Interviewer: The target is a YCII-related domain-containing protein: MKLQMIYKDDESGGEGCPSVYLADNGEFVVQGPQVDEATAGELRNVLPGETAVRISAEVILGAVRRFTAPDTREH

The starting binder is a nanobody, numbered sequentially like the target: QVQLQESGGGLVQAGGSLRLSCAASGQTSSILVMGWFRQAPGKEREFVALIIWASGSTYYADSVQGRFTISRDNAETTVYLQMNSLKPEDTAVYYCAAMTNDNDDDGYLWNYWGQGTQVTVSS

Here is the predicted structure of the unmutated complex.
């Protein structure tokens, strides 16, 4: 699967850079730190092989904004 | 390289309908997303609608949600914009655009654009 970065968190805070990518199948791939066990316990309908990551609202909203922007140069 | 050609623009009365078409040619297997943008006189170009090519999933700007429908023809690599309940505020040049996976990306997501087609909605 090939990925093109749409948006990344410029203030990664030492836990890497949470990011949103467009995959070559048209899906988004979301990168971020995995949730802890307590937070994982709050999830509903988890299937085998699924996981959850933390990502700020700013990164999600930024990815949507960039995905719909006509002049899409990332800053 | 991908080339995009819009058609179907014109003059229509408020409350009327138009259907825009955008035909893609060239390396069309590289297309990930196709969409429509518009630019009214004196305004910045704005997002209208998009379709994810592989899945057919769609997303719309709030201002057109429920009035416009984007669709595709897989066989001809063509996207359509059905515009219903048109308003004078919809008057703009409409541009087809594509995101692809095979260009030299220098920071642009929407890396191919058509020439535009004029839509004029009279009251």
């Amino acid at each position: 699967m090939k990925l093109q970065m749409i948006y990344k968190d410029d203030e990664s805070g030492g836990e890497g850079c949470p990011s949103v990518y467009l995959a070559d199948n048209g899906e988004f791939v979301v990168q971020g730190p995995q949730v802890d066990e307590a937070t994982a316990g709050e999830l509903r309908n988890v299937l085998p092989g699924e996981t959850a990551v933390r990502i700020s609202a700013e990164v999600i909203l930024g990815a949507v904004r960039r995905f719909t922007a006509p002049d899409t140069r990332e800053h | 390289q991908v080339q995009l050609q819009e058609s179907g623009g014109g003059l229509v009365q408020a409350g009327g309908s138009l259907r825009l078409s955008c035909a893609a040619s060239g390396q069309t297997s590289s297309i990930l997303v196709m969409g429509w943008f518009r630019q009214a006189p004196g305004k910045e170009r704005e997002f209208v609608a998009l379709i994810i090519w592989a899945s057919g999933s769609t997303y719309y700007a709030d201002s057109v949600q429920g009035r416009f429908t984007i669709s595709r023809d897989n066989a001809e690599t063509t996207v359509y914009l059905q515009m219903n309940s048109l308003k004078p505020e919809d008057t703009a040049v409409y541009y087809c655009a594509a995101m692809t996976n095979d260009n030299d990306d220098d920071g642009y997501l929407w890396n191919y654009w058509g020439q535009g087609t004029q839509v004029t909605v009279s009251s």

Designer: All structures and outcomes here are computed predictions, untested by experiment.

Interviewer: The first candidate pairs D105Y and Y108N in the binder's CDR3. D105 only grazes target Q4, while Y108 lies against target R73 and hydrogen-bonds to it. Does affinity improve?

Designer: Yes, predicted affinity improves, and this becomes the baseline. Y105 contacts target M5, Y7, K8 and R66, hydrogen-bonding to K8's backbone and, through its own backbone, to R66. N108 stays against target R73 and hydrogen-bonds to P70 and T72. The ring's reach and the amide's bonding could both help.

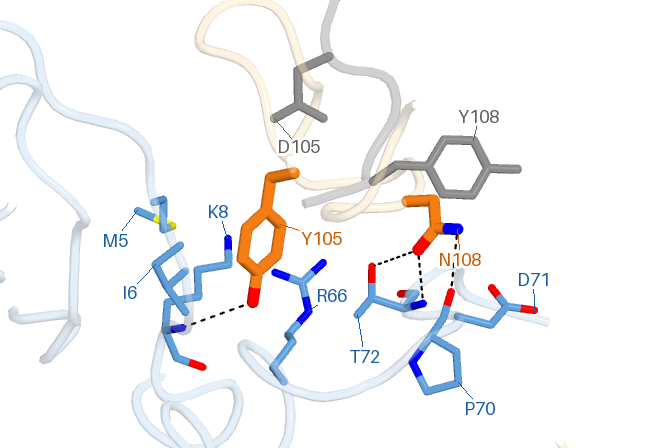
D105Y and Y108N near target M5, K8, R66, P70 and T72, with old side chains gray, new ones orange and target residues blue. Each close-up shows one of several predicted models, with close polar atoms joined by dashes; a bond that most other predictions lack is treated as absent in the text.

Interviewer: Any benefit from L32N with L109Y? In CDR1, L32 touches target Q4, L22 and D24. In CDR3, L109 touches target I6, R66 and T72.

Designer: None. The pair is a predicted liability. N32 hydrogen-bonds to target Q4 but leaves D24, and Y109 reaches target M5 but leaves T72. Binder N108 also loses hydrogen bonds. The new polar contacts apparently fail to compensate, though either mutation could be responsible.

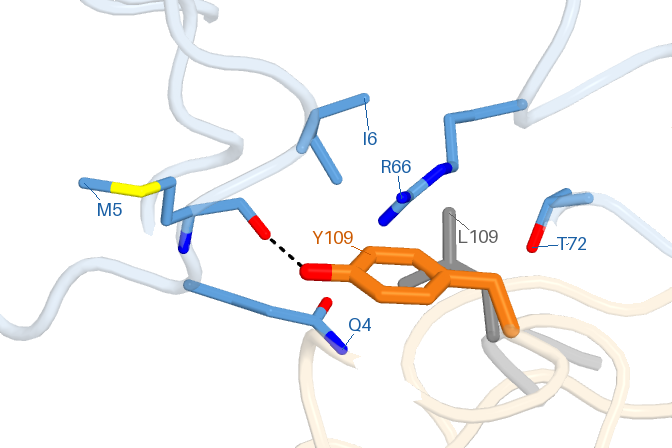
L109Y with target Q4, M5, I6, R66 and T72.

Interviewer: A54 in CDR2 rests against target N25, and Y105 spans target M5, Y7, K8 and R66. Do A54Y and Y105L make a better or worse binder?

Designer: A worse one, by prediction. Y54 merely brushes target D24, and L105 trades the tyrosine's contacts for target Q4. Both sites lose their partners, so I can't divide the blame.

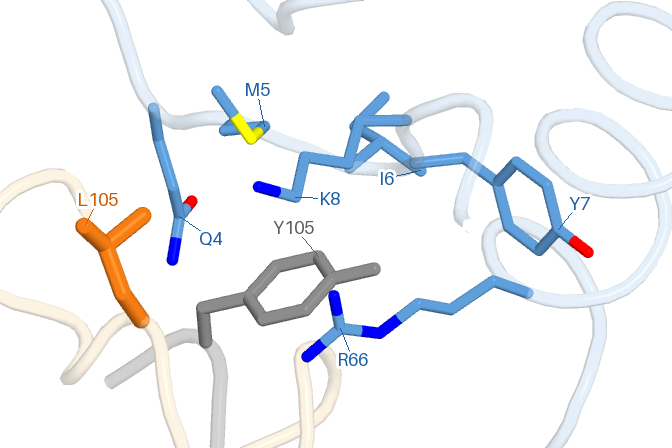
Y105L with target Q4, M5, Y7, K8 and R66.

Interviewer: Does A54E alone, at that contact with target N25, improve affinity?

Designer: No, predicted affinity drops. E54 still touches N25, but binder Y105 loses its hydrogen bond to target K8. The site may prefer a small residue, and target D24 could repel glutamate, but the local contacts don't settle it.

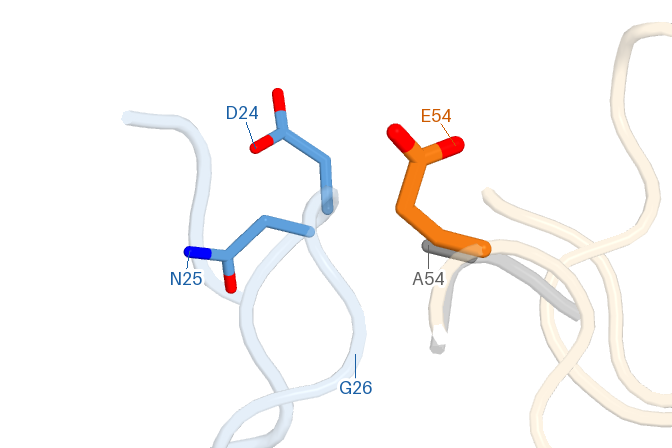
A54E with target D24, N25 and G26.

Interviewer: L50 in CDR2 sits against target F67. Any benefit from L50K together with Y105N, which replaces the ring bridging target K8 and R66?

Designer: None. The pair is a large predicted liability, and no reliable bound arrangement emerges. Putting a charge beside F67 and removing the tyrosine are both plausible causes.

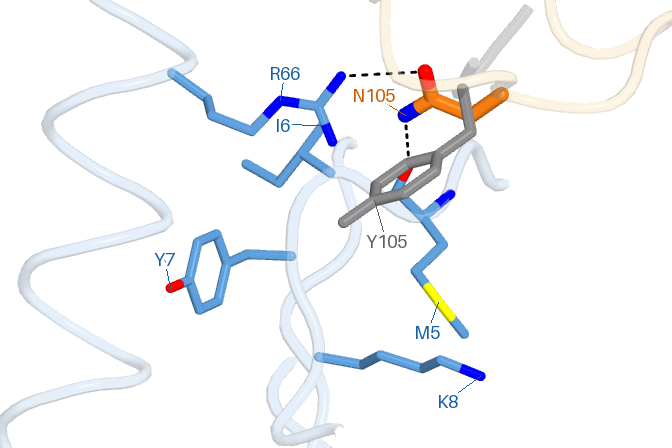
Y105N with target M5, I6, Y7, K8 and R66.

Interviewer: N101 in CDR3 hardly reaches target Q4. Is the binder better or worse with N101L?

Designer: Better, as modelled, and this is the new baseline. L101 lies against target K2 and Q4, and binder D102 gains a backbone hydrogen bond to Q4. Lysine and glutamine have hydrocarbon stems beneath their polar tips, which probably suit leucine.

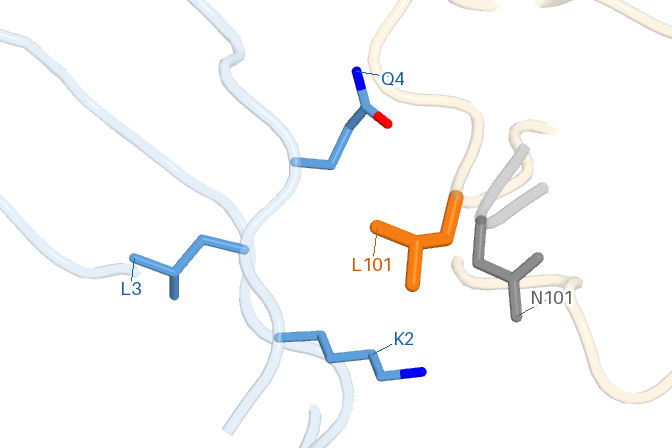
N101L with target K2, L3 and Q4.

Interviewer: Does L109I, at the contact with target I6, R66 and T72, improve affinity?

Designer: No, predicted affinity falls. I109 keeps R66 and T72 but loses I6, and binder V33 and I52 come away from target F67. Isoleucine branches closer to the backbone, so shape seems to matter beyond hydrophobicity.

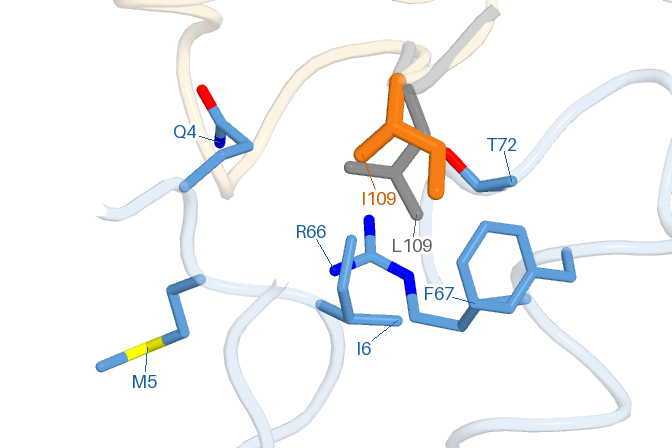
L109I with target I6, R66, F67 and T72.

Interviewer: Any benefit from Y105D, restoring aspartate where tyrosine meets target M5, Y7, K8 and R66?

Designer: None, it's a predicted liability. D105 only skims target M5, and binder N103 loses its backbone hydrogen bond to target Q4. This isolates the tyrosine's contribution, and suggests that a negative charge can't replace its broad surface, even near lysine and arginine.

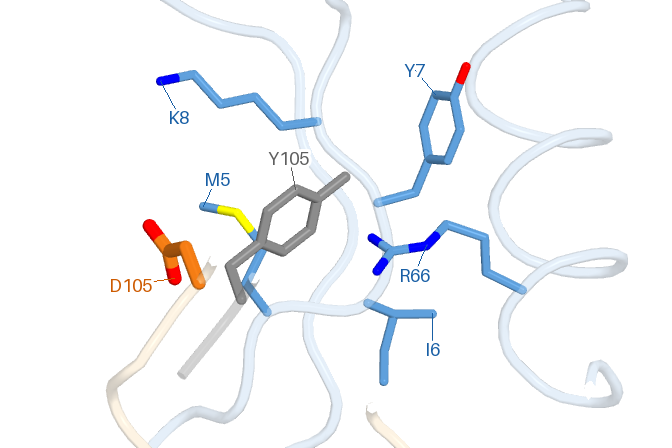
Y105D with target M5, I6, Y7, K8 and R66.

Interviewer: V33 in CDR1 touches target F67. Does V33F make a better or worse binder?

Designer: A far worse one, in the prediction. F33 keeps F67 and adds target L22, but binder I52 loses target G26 and F67. The ring probably crowds a neighbor out of a snug hydrophobic cluster.

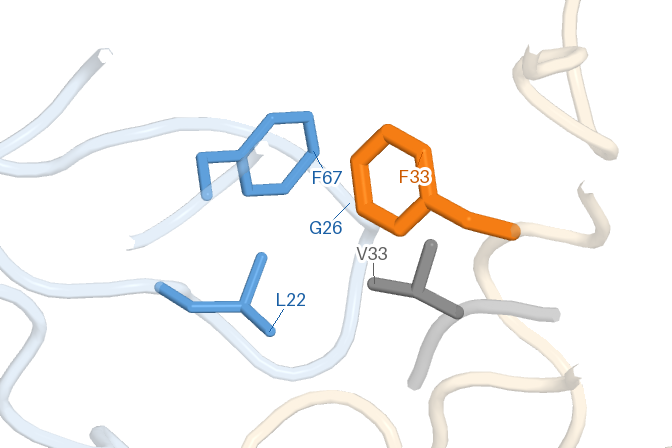
V33F with target L22, G26 and F67.

Interviewer: Does L109F improve affinity over the leucine nestled among target I6, R66 and T72?

Designer: No, computed affinity drops. F109 keeps I6 and R66 and reaches target F67, but loses T72. Binder I52 and M99 both lose F67. Again, leucine seems to fill this space with less disturbance to the cluster.

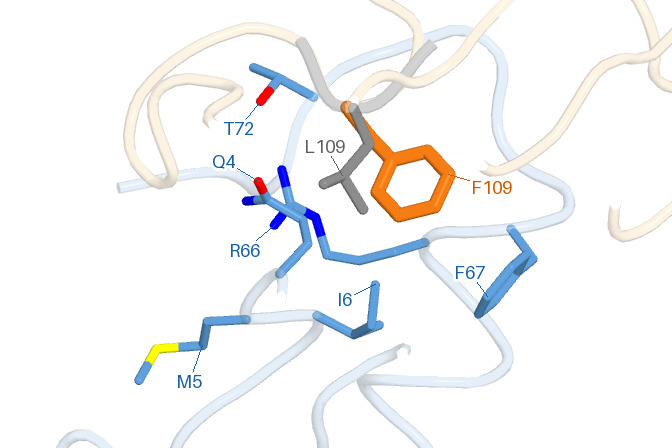
L109F with target I6, R66, F67 and T72.

Interviewer: Y59 in CDR2 leans on target T68. Any benefit from Y59F?

Designer: No predicted benefit, and no harm. F59 keeps that contact, so the hydroxyl looks dispensable. The baseline retains tyrosine.

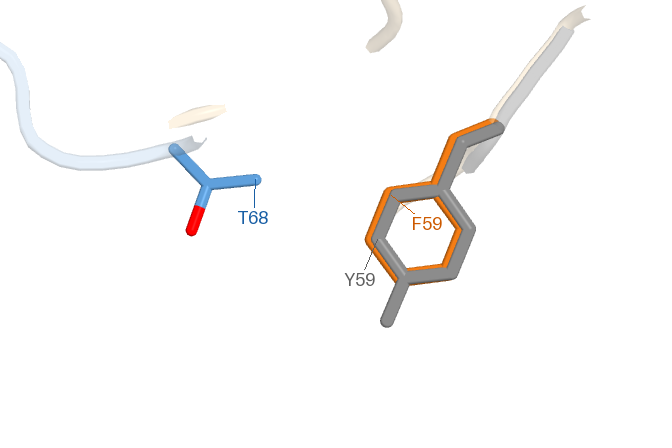
Y59F with target T68.

Interviewer: L32 touches target Q4, L22 and D24, and I52 in CDR2 touches target G26 and F67. Is the binder better or worse with L32Y and I52L?

Designer: Much worse, as modelled. L52 keeps its partners, but Y32 retains only D24, and binder L101 and N103 lose target Q4. That hints at a poorly fitting ring, although the mutations aren't separated.

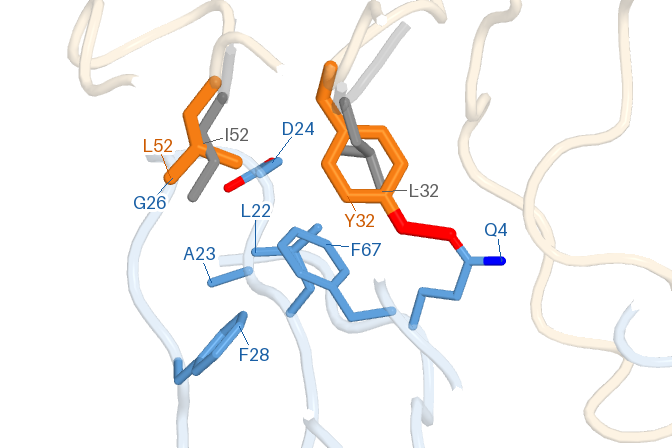
L32Y and I52L with target Q4, L22, D24, G26 and F67.

Interviewer: Does affinity improve with L32W and Y105I, replacing the leucine against target Q4, L22 and D24 and the tyrosine along target M5, Y7, K8 and R66?

Designer: No, predicted affinity drops sharply. W32 keeps those contacts and adds target K2, which binder L101 loses. I105 keeps M5, Y7 and the backbone bond to R66, but loses K8. Binder V33 and I52 also leave target F67. Tryptophan's bulk, the missing tyrosine or both could be responsible.

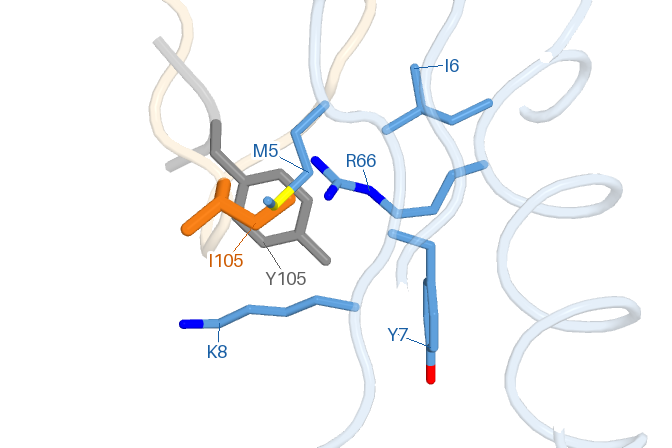
Y105I with target M5, I6, Y7, K8 and R66.

Interviewer: Any benefit from Y105H, putting another ring at the contact with target M5, Y7, K8 and R66?

Designer: None, it's a predicted liability. H105 makes no consistent target contact, and binder L101, D102 and N103 lose their hold on target Q4. Tyrosine's length and hydroxyl may anchor this whole stretch of loop.

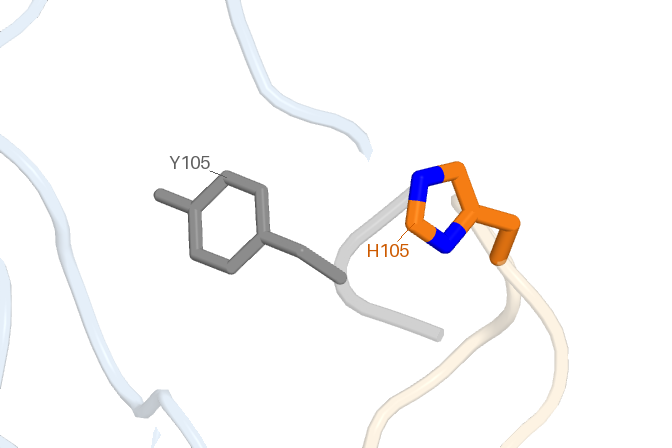
Y105H, with the old binder laid onto the new pose and no target residue close enough to draw.

Interviewer: Does I52S, at the contact with target G26 and F67, make a better or worse binder?

Designer: A far worse one, by prediction. S52 loses F67 and scarcely reaches G26, while binder L101 loses target Q4. Small, polar serine probably leaves a gap in the hydrophobic cluster.

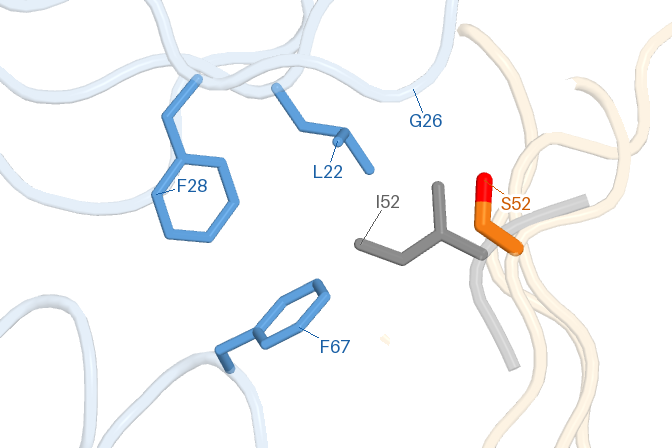
I52S with target L22, G26, F28 and F67.

Interviewer: D106 in CDR3 just brushes target R73. Does D106E improve affinity?

Designer: No, predicted affinity is steady, and the baseline stays. E106 meets R73 just as lightly, so the extra length apparently adds little.

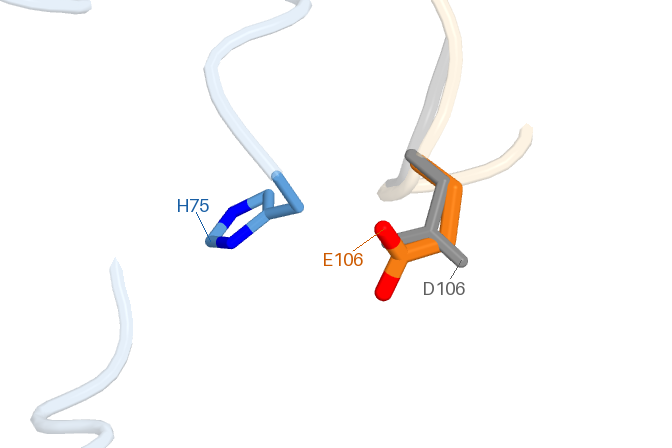
D106E with target H75.

Interviewer: Which design comes out best overall?

Designer: The baseline carrying N101L, D105Y and Y108N. It is predicted to bind far better than the start, with moderate confidence in the interface: QVQLQESGGGLVQAGGSLRLSCAASGQTSSILVMGWFRQAPGKEREFVALIIWASGSTYYADSVQGRFTISRDNAETTVYLQMNSLKPEDTAVYYCAAMTLDNDYDGNLWNYWGQGTQVTVSS

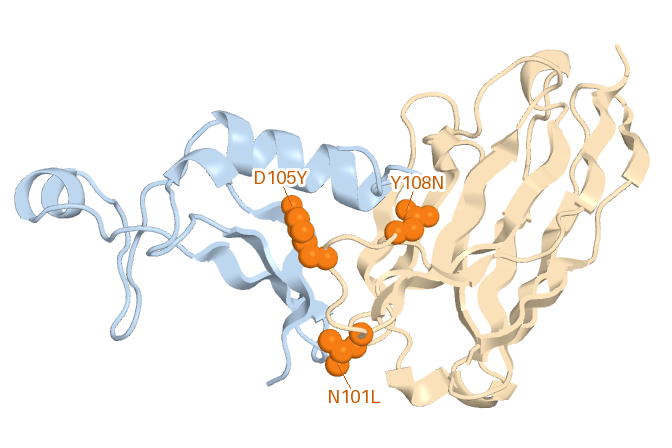
The final complex, with the target pale blue, the binder pale orange and changed side chains as orange spheres.

Interviewer: What does this target want from a binder?

Designer: The predictions favor a close hydrophobic fit around the target's helical F67, supplied by binder V33, L50, I52 and M99, with W110 hydrogen-bonding to its backbone. Binder framework residues F37, R45, F47 and W113 cover target T68 through P70, and either tyrosine or phenylalanine serves at binder position 59.

In CDR3, they favor tyrosine at 105 along the target's M5 to K8 strand, leucine at 101 against target K2 and Q4, and leucine at 109 between target I6 and R66. N108 bonds to the target's P70 to T72 loop, though its own benefit is never isolated. Either acidic residue works at 106.

They favor keeping binder L32 and A54, although L32 changes only in paired mutations. They argue against a bulky ring at 33, a small polar residue at 52, glutamate at 54, and even similar-looking replacements at 105 and 109. Above all, avoid gaining a contact at the cost of the cluster around target F67 or CDR3's hold on target Q4.